User: The target is a nucleotidyltransferase domain-containing protein from Bacteroides.

Target sequence: MKYGLEEQTLQTIFLIFGKYPEVEEVILYGSRAKGNFKPFSDIDITLKGKISPETLLSINCAFSESSLPYLFDISIFNDLNNQNLIDHINRWGKVIYTAASTDISANQP

Starting binder: SLIKELVKELLASGGGKAAFDIVKEKLKEAAKGNDEEFEEELAEILKEVYAFMQERPGEVTPNIKAIFIEIKNIKKAQRDFRRALQ

The predicted pose of the binder on its target:
């Protein structure tokens, strides 16, 4: 278990993002990255990559259709304009998935 | 809380229509408030329904799935509301 998430939950997250090659990095932030989360805290994710609004909508739909008992807060890092949030992500963010690897095990916690 | 106990009755009844209708009504009424305590309660209830679904997959009925989805939708609406205030 990593970030308060079971291995199966993380594998589901990786499989979903793996369908979207535009997603270059998936960065977990917020309470789960800092380690002060509650068991069902939202999963705060920001994405690096050349991601269209259509792709972001599709990703949100995929997570909404999952059976996971979490809300996902998914944003595009380069679209963020809250400097405190950007600083938090730069300090505490954890890269949990990268498309640069062709080996799915390289994105394991 | 009343909603938490009603959800327990829903799970015990296998998603009985009476319990389902009452839970949906009470969730809708409570969601009209922007109470931080309600958000914590929603998270706890979501955990309980998820645990039931994982522990007893053969007993998961459409009404139980519908309550799971409803709770997620309410949590999302409350999060979206808070983000609009930022």
């Amino acid at each position: 278990m990593k970030y308060g998430l079971e291995e199966q939950t993380l594998q589901t997250i990786f499989l979903i993002f793996g369908k979207y090659p535009e997603v270059e990095e998936v960065i977990l932030y917020g309470s789960r990255a800092k380690g002060n989360f509650k068991p069902f805290s939202d999963i705060d994710i920001t994405l690096k990559g050349k991601i269209s609004p259509e792709t972001l909508l599709s990703i949100n739909c995929a997570f909404s259709e999952s059976s996971l008992p979490y809300l996902f807060d998914i944003s595009i890092f380069n679209d963020l304009n809250n400097q405190n949030l950007i600083d938090h992500i730069n300090r505490w963010g954890k890269v949990i998935y990268t498309a640069a690897s062709t080996d799915i095990s390289a994105n394991q916690p | 809380s009343l909603i938490k106990e009603l959800v327990k009755e829903l799970l015990a009844s296998g998603g009985g229509k009476a319990a389902f209708d009452i839970v949906k009504e009470k969730l809708k009424e409570a969601a009209k408030g922007n109470d931080e305590e309600f958000e914590e309660e929603l998270a706890e209830i979501l955990k309980e329904v998820y645990a039931f679904m994982q522990e007893r997959p053969g007993e998961v009925t459409p009404n139980i799935k519908a309550i799971f989805i409803e709770i997620k939708n309410i949590k999302k609406a409350q999060r979206d509301f808070r983000r609009a205030l930022q």

Reply: All structures and outcomes here are computed predictions, not measurements.

User: What happens with Y50H and F68I in the binder?

Reply: Tyr50 in helix 3 and Phe68 in helix 4 have no assignable partners, because the starting binder cannot be placed reliably. With both edits, predicted affinity increases, and this variant becomes the parent sequence. His50 hydrogen-bonds to the backbone of target Ser67 and rests against target Leu68 and Pro69, while Ile68 meets that same serine. Smaller side chains may fit this loop more easily, though neither edit can be credited alone.

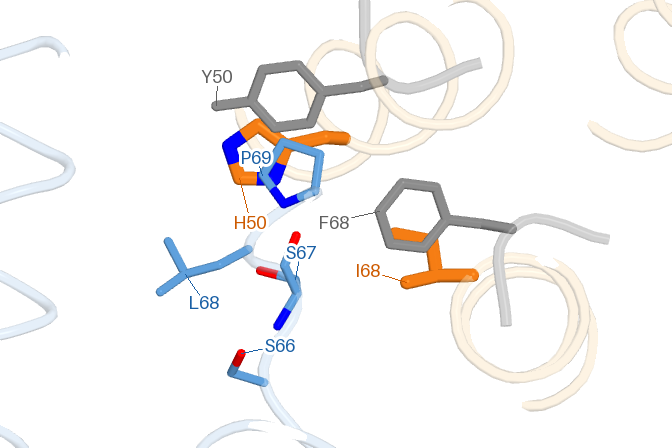
Y50H and F68I beside target Ser66 to Pro69, with old side chains gray, new ones orange and target residues blue. Here and below, any dashes link polar atoms that lie close in one sampled model; the text follows the consensus of the predictions, so the two can differ.

User: What about E36D with L46F?

Reply: In binder helix 3, Glu36 forms a salt bridge with target Lys38, and Leu46 lies against target Pro69. The modelled interaction gets much weaker, so the parent sequence stays. No reliable pose remains. Aspartate may be too short for the bridge, or phenylalanine too bulky beside the proline.

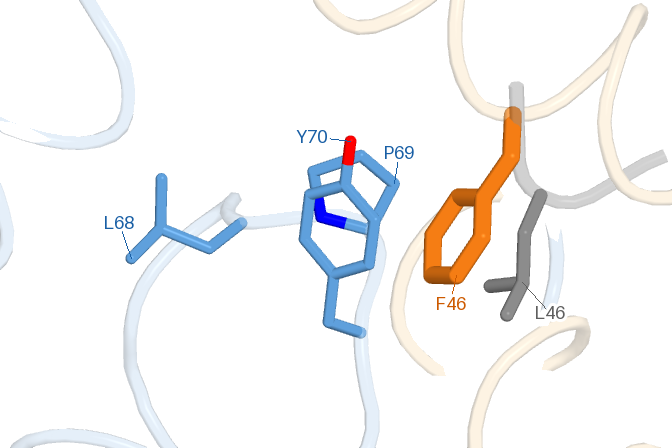
L46F near target Leu68, Pro69 and Tyr70.

User: And K76V with R83K?

Reply: On binder helix 4, Lys76 grazes target Leu71, and Arg83 pairs with target Asp73. Predicted affinity decreases, and the binder's placement becomes uncertain. Lysine keeps the charge at 83 but lacks arginine's reach, while the branched valine is a poorer helix former. Either could contribute.

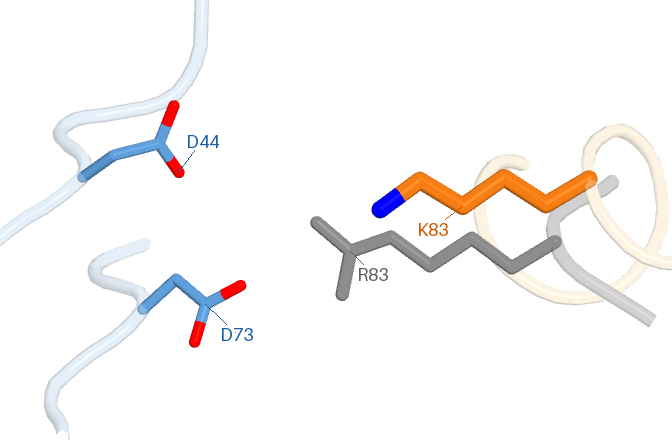
R83K overlaid on the parent's pose, near target Asp44 and Asp73.

User: How do H50L and R83H fare?

Reply: Binder His50 contacts target Ser67 to Pro69, and binder Arg83 bridges to target Asp73. This pair weakens the modelled interaction and leaves no dependable pose. Leucine's side chain cannot hydrogen-bond, and histidine is short and mostly neutral, so both polar links may be lost.

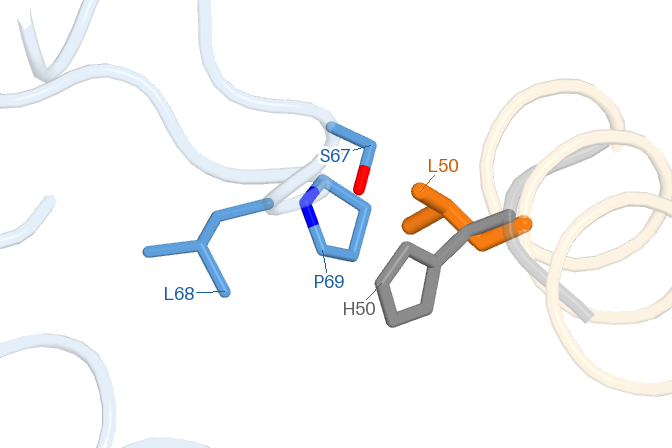
H50L overlaid on the parent's pose, beside target Ser67, Leu68 and Pro69.

User: What does K76D do by itself?

Reply: Binder Lys76 makes only light contact with target Leu71. Predicted affinity decreases sharply, with no trustworthy pose. That small contact hardly explains the drop. Helix 4 faces target Asp42 and Asp73, so a negative charge may be repelled, and aspartate also tends to destabilize helices.

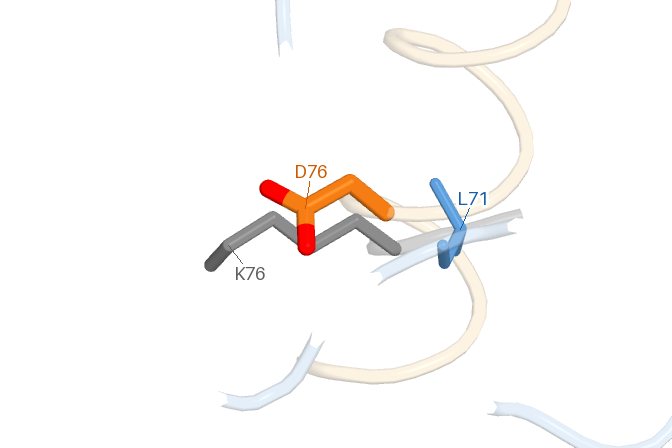
K76D next to target Leu71.

User: What about K47G with K72L?

Reply: Lys47, in binder helix 3, brushes target Pro69. Lys72, in helix 4, hydrogen-bonds to the backbone of target Phe63, Ser66 and Leu68 and leans on target Leu71. The modelled interaction gets weaker, and the pose is unresolved. Leucine has no amino group to offer those backbone carbonyls, a plausible cause, although the glycine may also cost packing or helix stability.

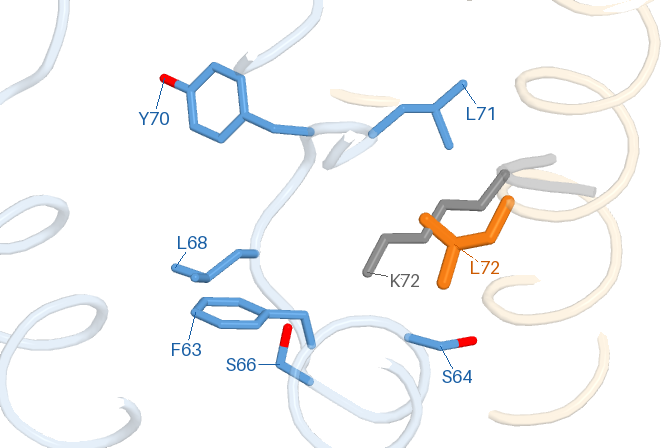
K72L overlaid on the parent's pose, among target Phe63, Ser66, Leu68 and Leu71.

User: And L46Y with I69L?

Reply: Binder Leu46 sits against target Pro69, and Ile69 in helix 4 just reaches target Ser64. There is a large decrease in predicted affinity, and the binder has no clear placement. Tyrosine may crowd the proline, but this variant cannot separate the two edits.

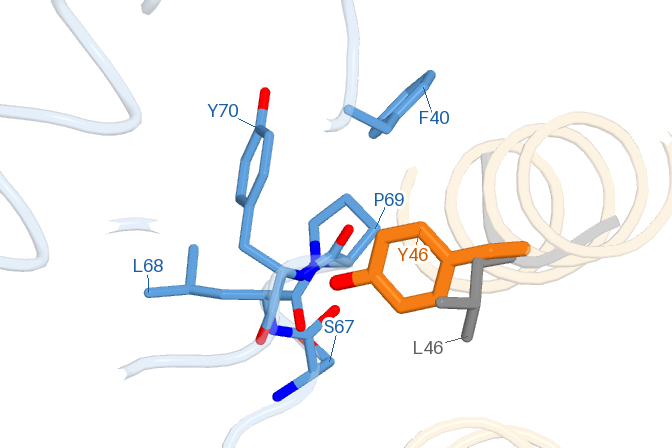
L46Y overlaid on the parent's pose, near target Phe40 and Ser67 to Tyr70.

User: What follows from R79H?

Reply: Arg79, in binder helix 4, lies against target Asp42 and forms a salt bridge with it. The modelled interaction becomes far weaker, without a credible pose. Histidine probably offers neither the length nor the steady positive charge that this aspartate calls for.

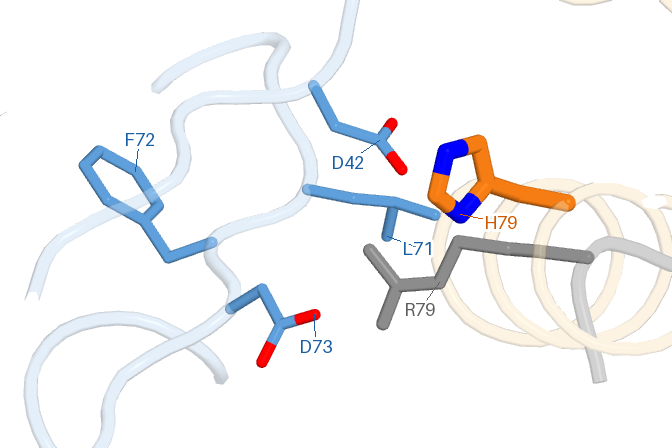
R79H overlaid on the parent's pose, with target Asp42 and Leu71 to Asp73.

User: How about E40N?

Reply: Glu40, in binder helix 3, has a marginal contact with target Lys38. Predicted affinity is essentially unchanged, and the parent sequence is retained. Asn40 finds no lasting partner, which suggests that the glutamate's contact contributes little.

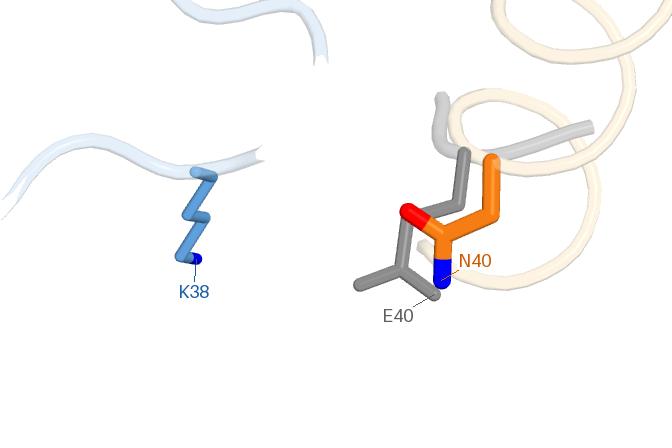
E40N near target Lys38.

User: What about E40S with K47M?

Reply: Binder Glu40 and Lys47 only skim target Lys38 and Pro69, respectively. Predicted affinity increases greatly, and both edits enter the parent sequence. Met47 nestles against target Phe40, Pro69 and Tyr70, Ser40 has no stable contact, and binder His50 loses its hydrogen bond to target Ser67. A flexible, nonpolar methionine among these rings is the likeliest explanation, though neither edit appears alone.

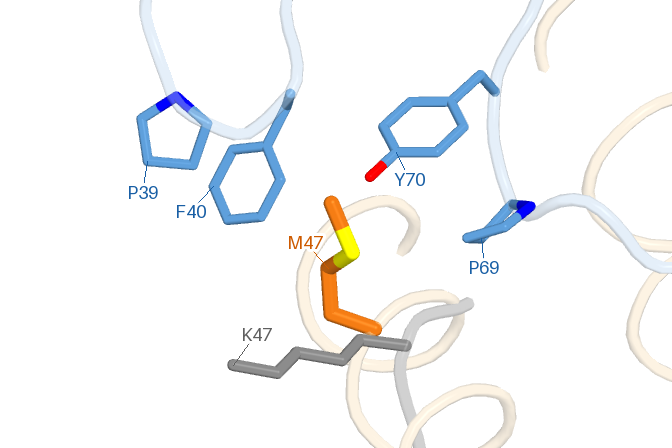
K47M beside target Pro39, Phe40, Pro69 and Tyr70.

User: What does R79K do?

Reply: Binder Arg79 now bridges to target Asp42, lies along Leu71 and hydrogen-bonds to the backbone of Phe72. The modelled interaction gets weaker. Lys79 forms salt bridges with target Asp42 and Asp73 but lacks the backbone bond, and neither it nor binder Lys76 packs against target Leu71. Charge alone seems insufficient, as arginine's broad guanidinium group can bond and pack at once.

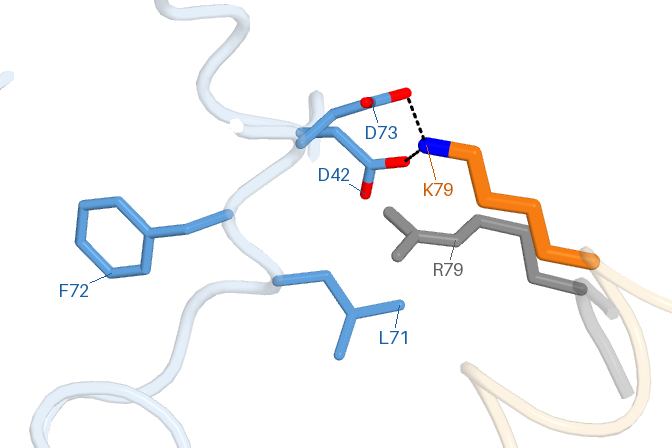
R79K with target Asp42, Leu71, Phe72 and Asp73.

User: And R83H alone?

Reply: Binder Arg83 is the salt-bridge partner of target Asp73. With histidine there, predicted affinity decreases. His83 makes no persistent contact, and binder Arg79 loses its bond to the target Phe72 backbone. A long cation at 83 may therefore also steady the neighbouring helical turn against the target.

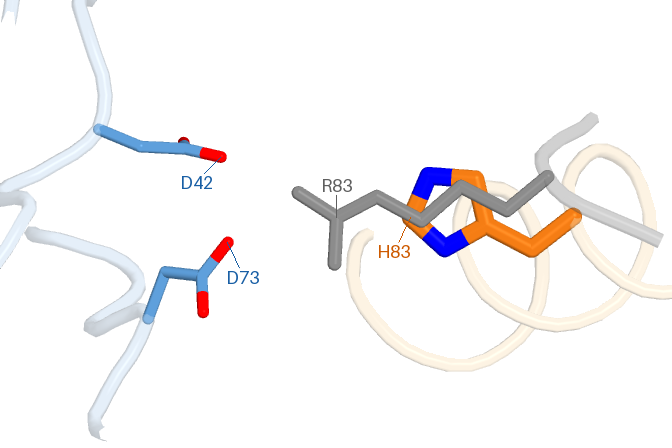
R83H near target Asp42 and Asp73.

User: What happens with K72R?

Reply: Binder Lys72 bonds to the backbone of target Phe63, Ser66 and Leu68, makes another hydrogen bond to Ser66, and touches Ser64 and Leu71. The modelled interaction gets much weaker. Arg72 keeps those bonds, adds one to the target Ser64 backbone and rests on target Tyr70 and Leu71, while binder Arg79 loses its bond to target Phe72. These contacts do not readily explain so large a loss. Perhaps the bigger group shifts helix 4.

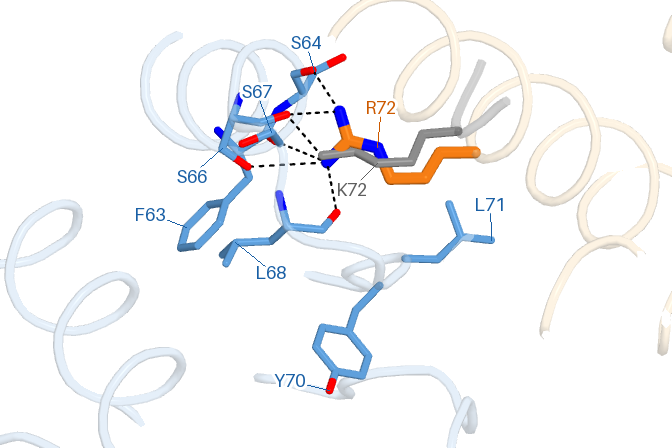
K72R among target Phe63, Ser64, Ser66, Leu68, Tyr70 and Leu71.

User: How does A43G fare?

Reply: Ala43, in binder helix 3, presses against target Phe40. Predicted affinity increases, so Gly43 is carried forward. It scarcely meets that ring, but binder Ser40 now packs there. Binder Lys72 gains a bond to the target Ser64 backbone, and binder Lys75 a salt bridge with target Asp42. Binder Met53 and Gln54 lose their contacts with target Ser67 and Gln8, respectively. Removing the methyl group may let the binder settle differently around the ring.

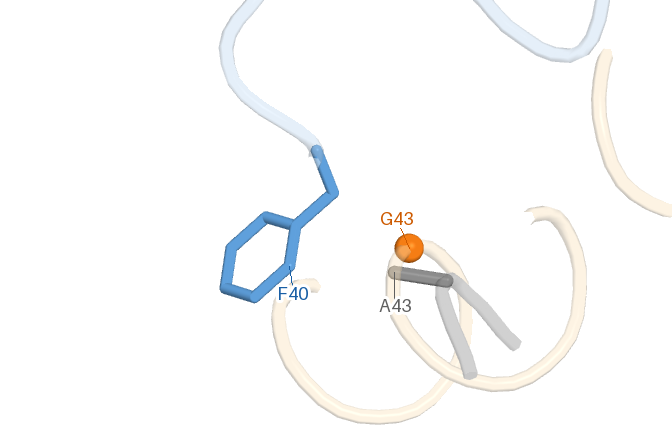
A43G beside target Phe40.

User: What about L46Y alone?

Reply: Binder Leu46 still rests on target Pro69. A steep decrease in predicted affinity follows, and no convincing pose emerges. Here tyrosine alone is responsible. All the variants with an aromatic residue at 46 fit the idea that this space is too tight for a ring.

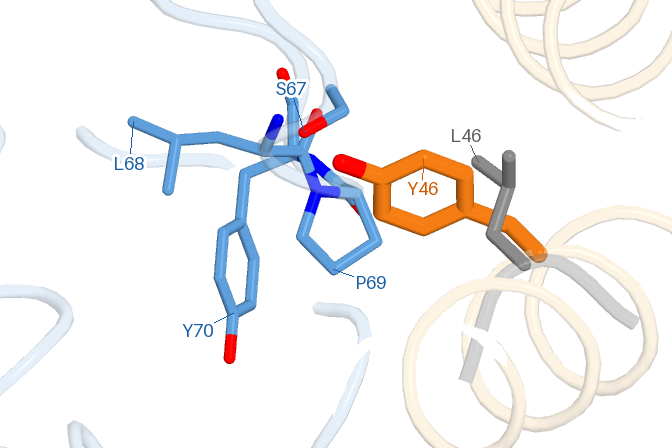
L46Y overlaid on the parent's pose, beside target Ser67 to Tyr70.

User: And K65P?

Reply: Lys65, in binder helix 4, has no regular target partner. The modelled interaction gets stronger, and Pro65 joins the parent sequence. It lightly touches target Ser67. Binder Ile69 gains packing against target Glu65, while binder Lys72 picks up target Pro69 and gives up its Ser64 backbone bond. Proline restricts the backbone and is often tolerated near the start of a helix, so it may help position helix 4.

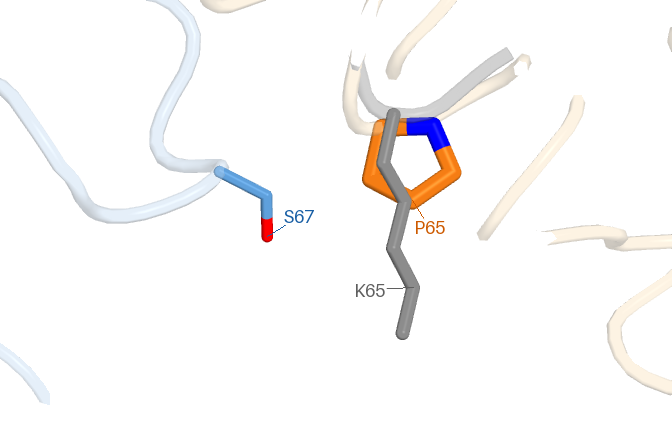
K65P near target Ser67.

User: What do K28E and T61S do?

Reply: Neither Lys28 in binder helix 2 nor Thr61 in a binder loop consistently touches the target. Predicted affinity decreases. The new residues also lack steady contacts. Elsewhere, binder Ser40 loses target Phe40 and binder Lys75 loses its bridge to target Asp42, although binder Lys72 gains a hydrogen bond to target Ser66. The effect seems indirect, and its cause is unclear.

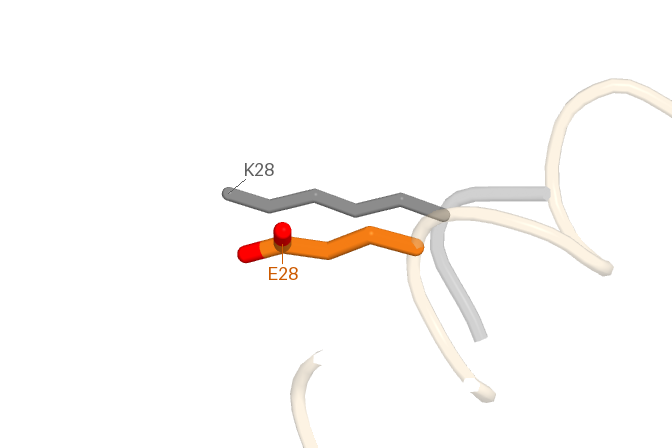
K28E, with no target residue close enough to draw.

User: What about G43I with M47R?

Reply: Binder Gly43 grazes target Phe40, and binder Met47 lies against target Pro39, Phe40, Pro69 and Tyr70. The modelled interaction is far weaker, and the pose becomes unreliable. Isoleucine may crowd the phenylalanine, arginine may bring charge into a nonpolar patch, or both.

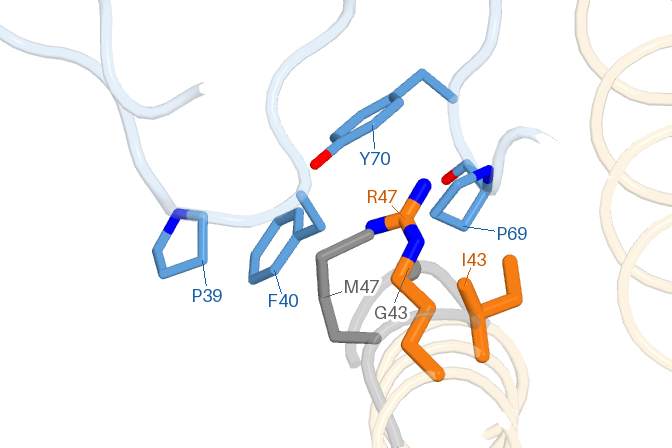
G43I and M47R overlaid on the parent's pose, with target Pro39, Phe40, Pro69 and Tyr70.

User: Which design comes out best overall?

Reply: It is the one carrying E40S, A43G, K47M, Y50H, K65P and F68I. Its predicted affinity is far higher than that of the starting binder, and its interface is modelled with confidence.

Final binder: SLIKELVKELLASGGGKAAFDIVKEKLKEAAKGNDEEFESELGEILMEVHAFMQERPGEVTPNIPAIIIEIKNIKKAQRDFRRALQ

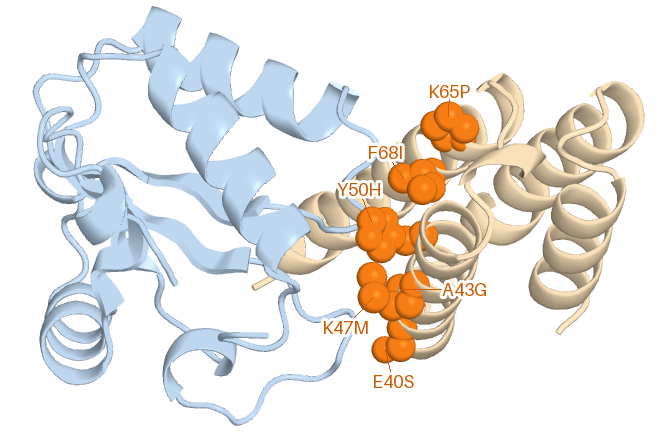
The final complex, with the target pale blue, the binder pale orange and side chains that differ from the start as orange spheres.

User: What does this target want from a binder?

Reply: The predictions favor two helices with different jobs. Helix 3 covers a largely nonpolar patch, with a flexible hydrophobic residue, Met47, against target Pro39, Phe40, Pro69 and Tyr70. Binder Leu46 and His50 also meet target Pro69, and binder Ser40 and Glu44 meet target Phe40, where glycine is preferred to alanine at binder position 43.

Helix 4 supplies positive side chains of particular shapes. Binder position 72 favors lysine for bonding to the backbone of target Phe63, Ser66 and Leu68. Positions 79 and 83 favor arginine, the first for target Asp42 and the Phe72 backbone, the second for target Asp73. Binder Lys75 also pairs with target Asp42 and joins Lys76 against target Leu71, while binder Ile68 and Ile69 add packing at target Ser67 and Glu65.

The predictions argue against aromatic rings at binder position 46, aspartate at 76, histidine at 79 or 83, and exchanging lysine and arginine at 72 or 79. Bulk at 43 combined with charge at 47 is also disfavored.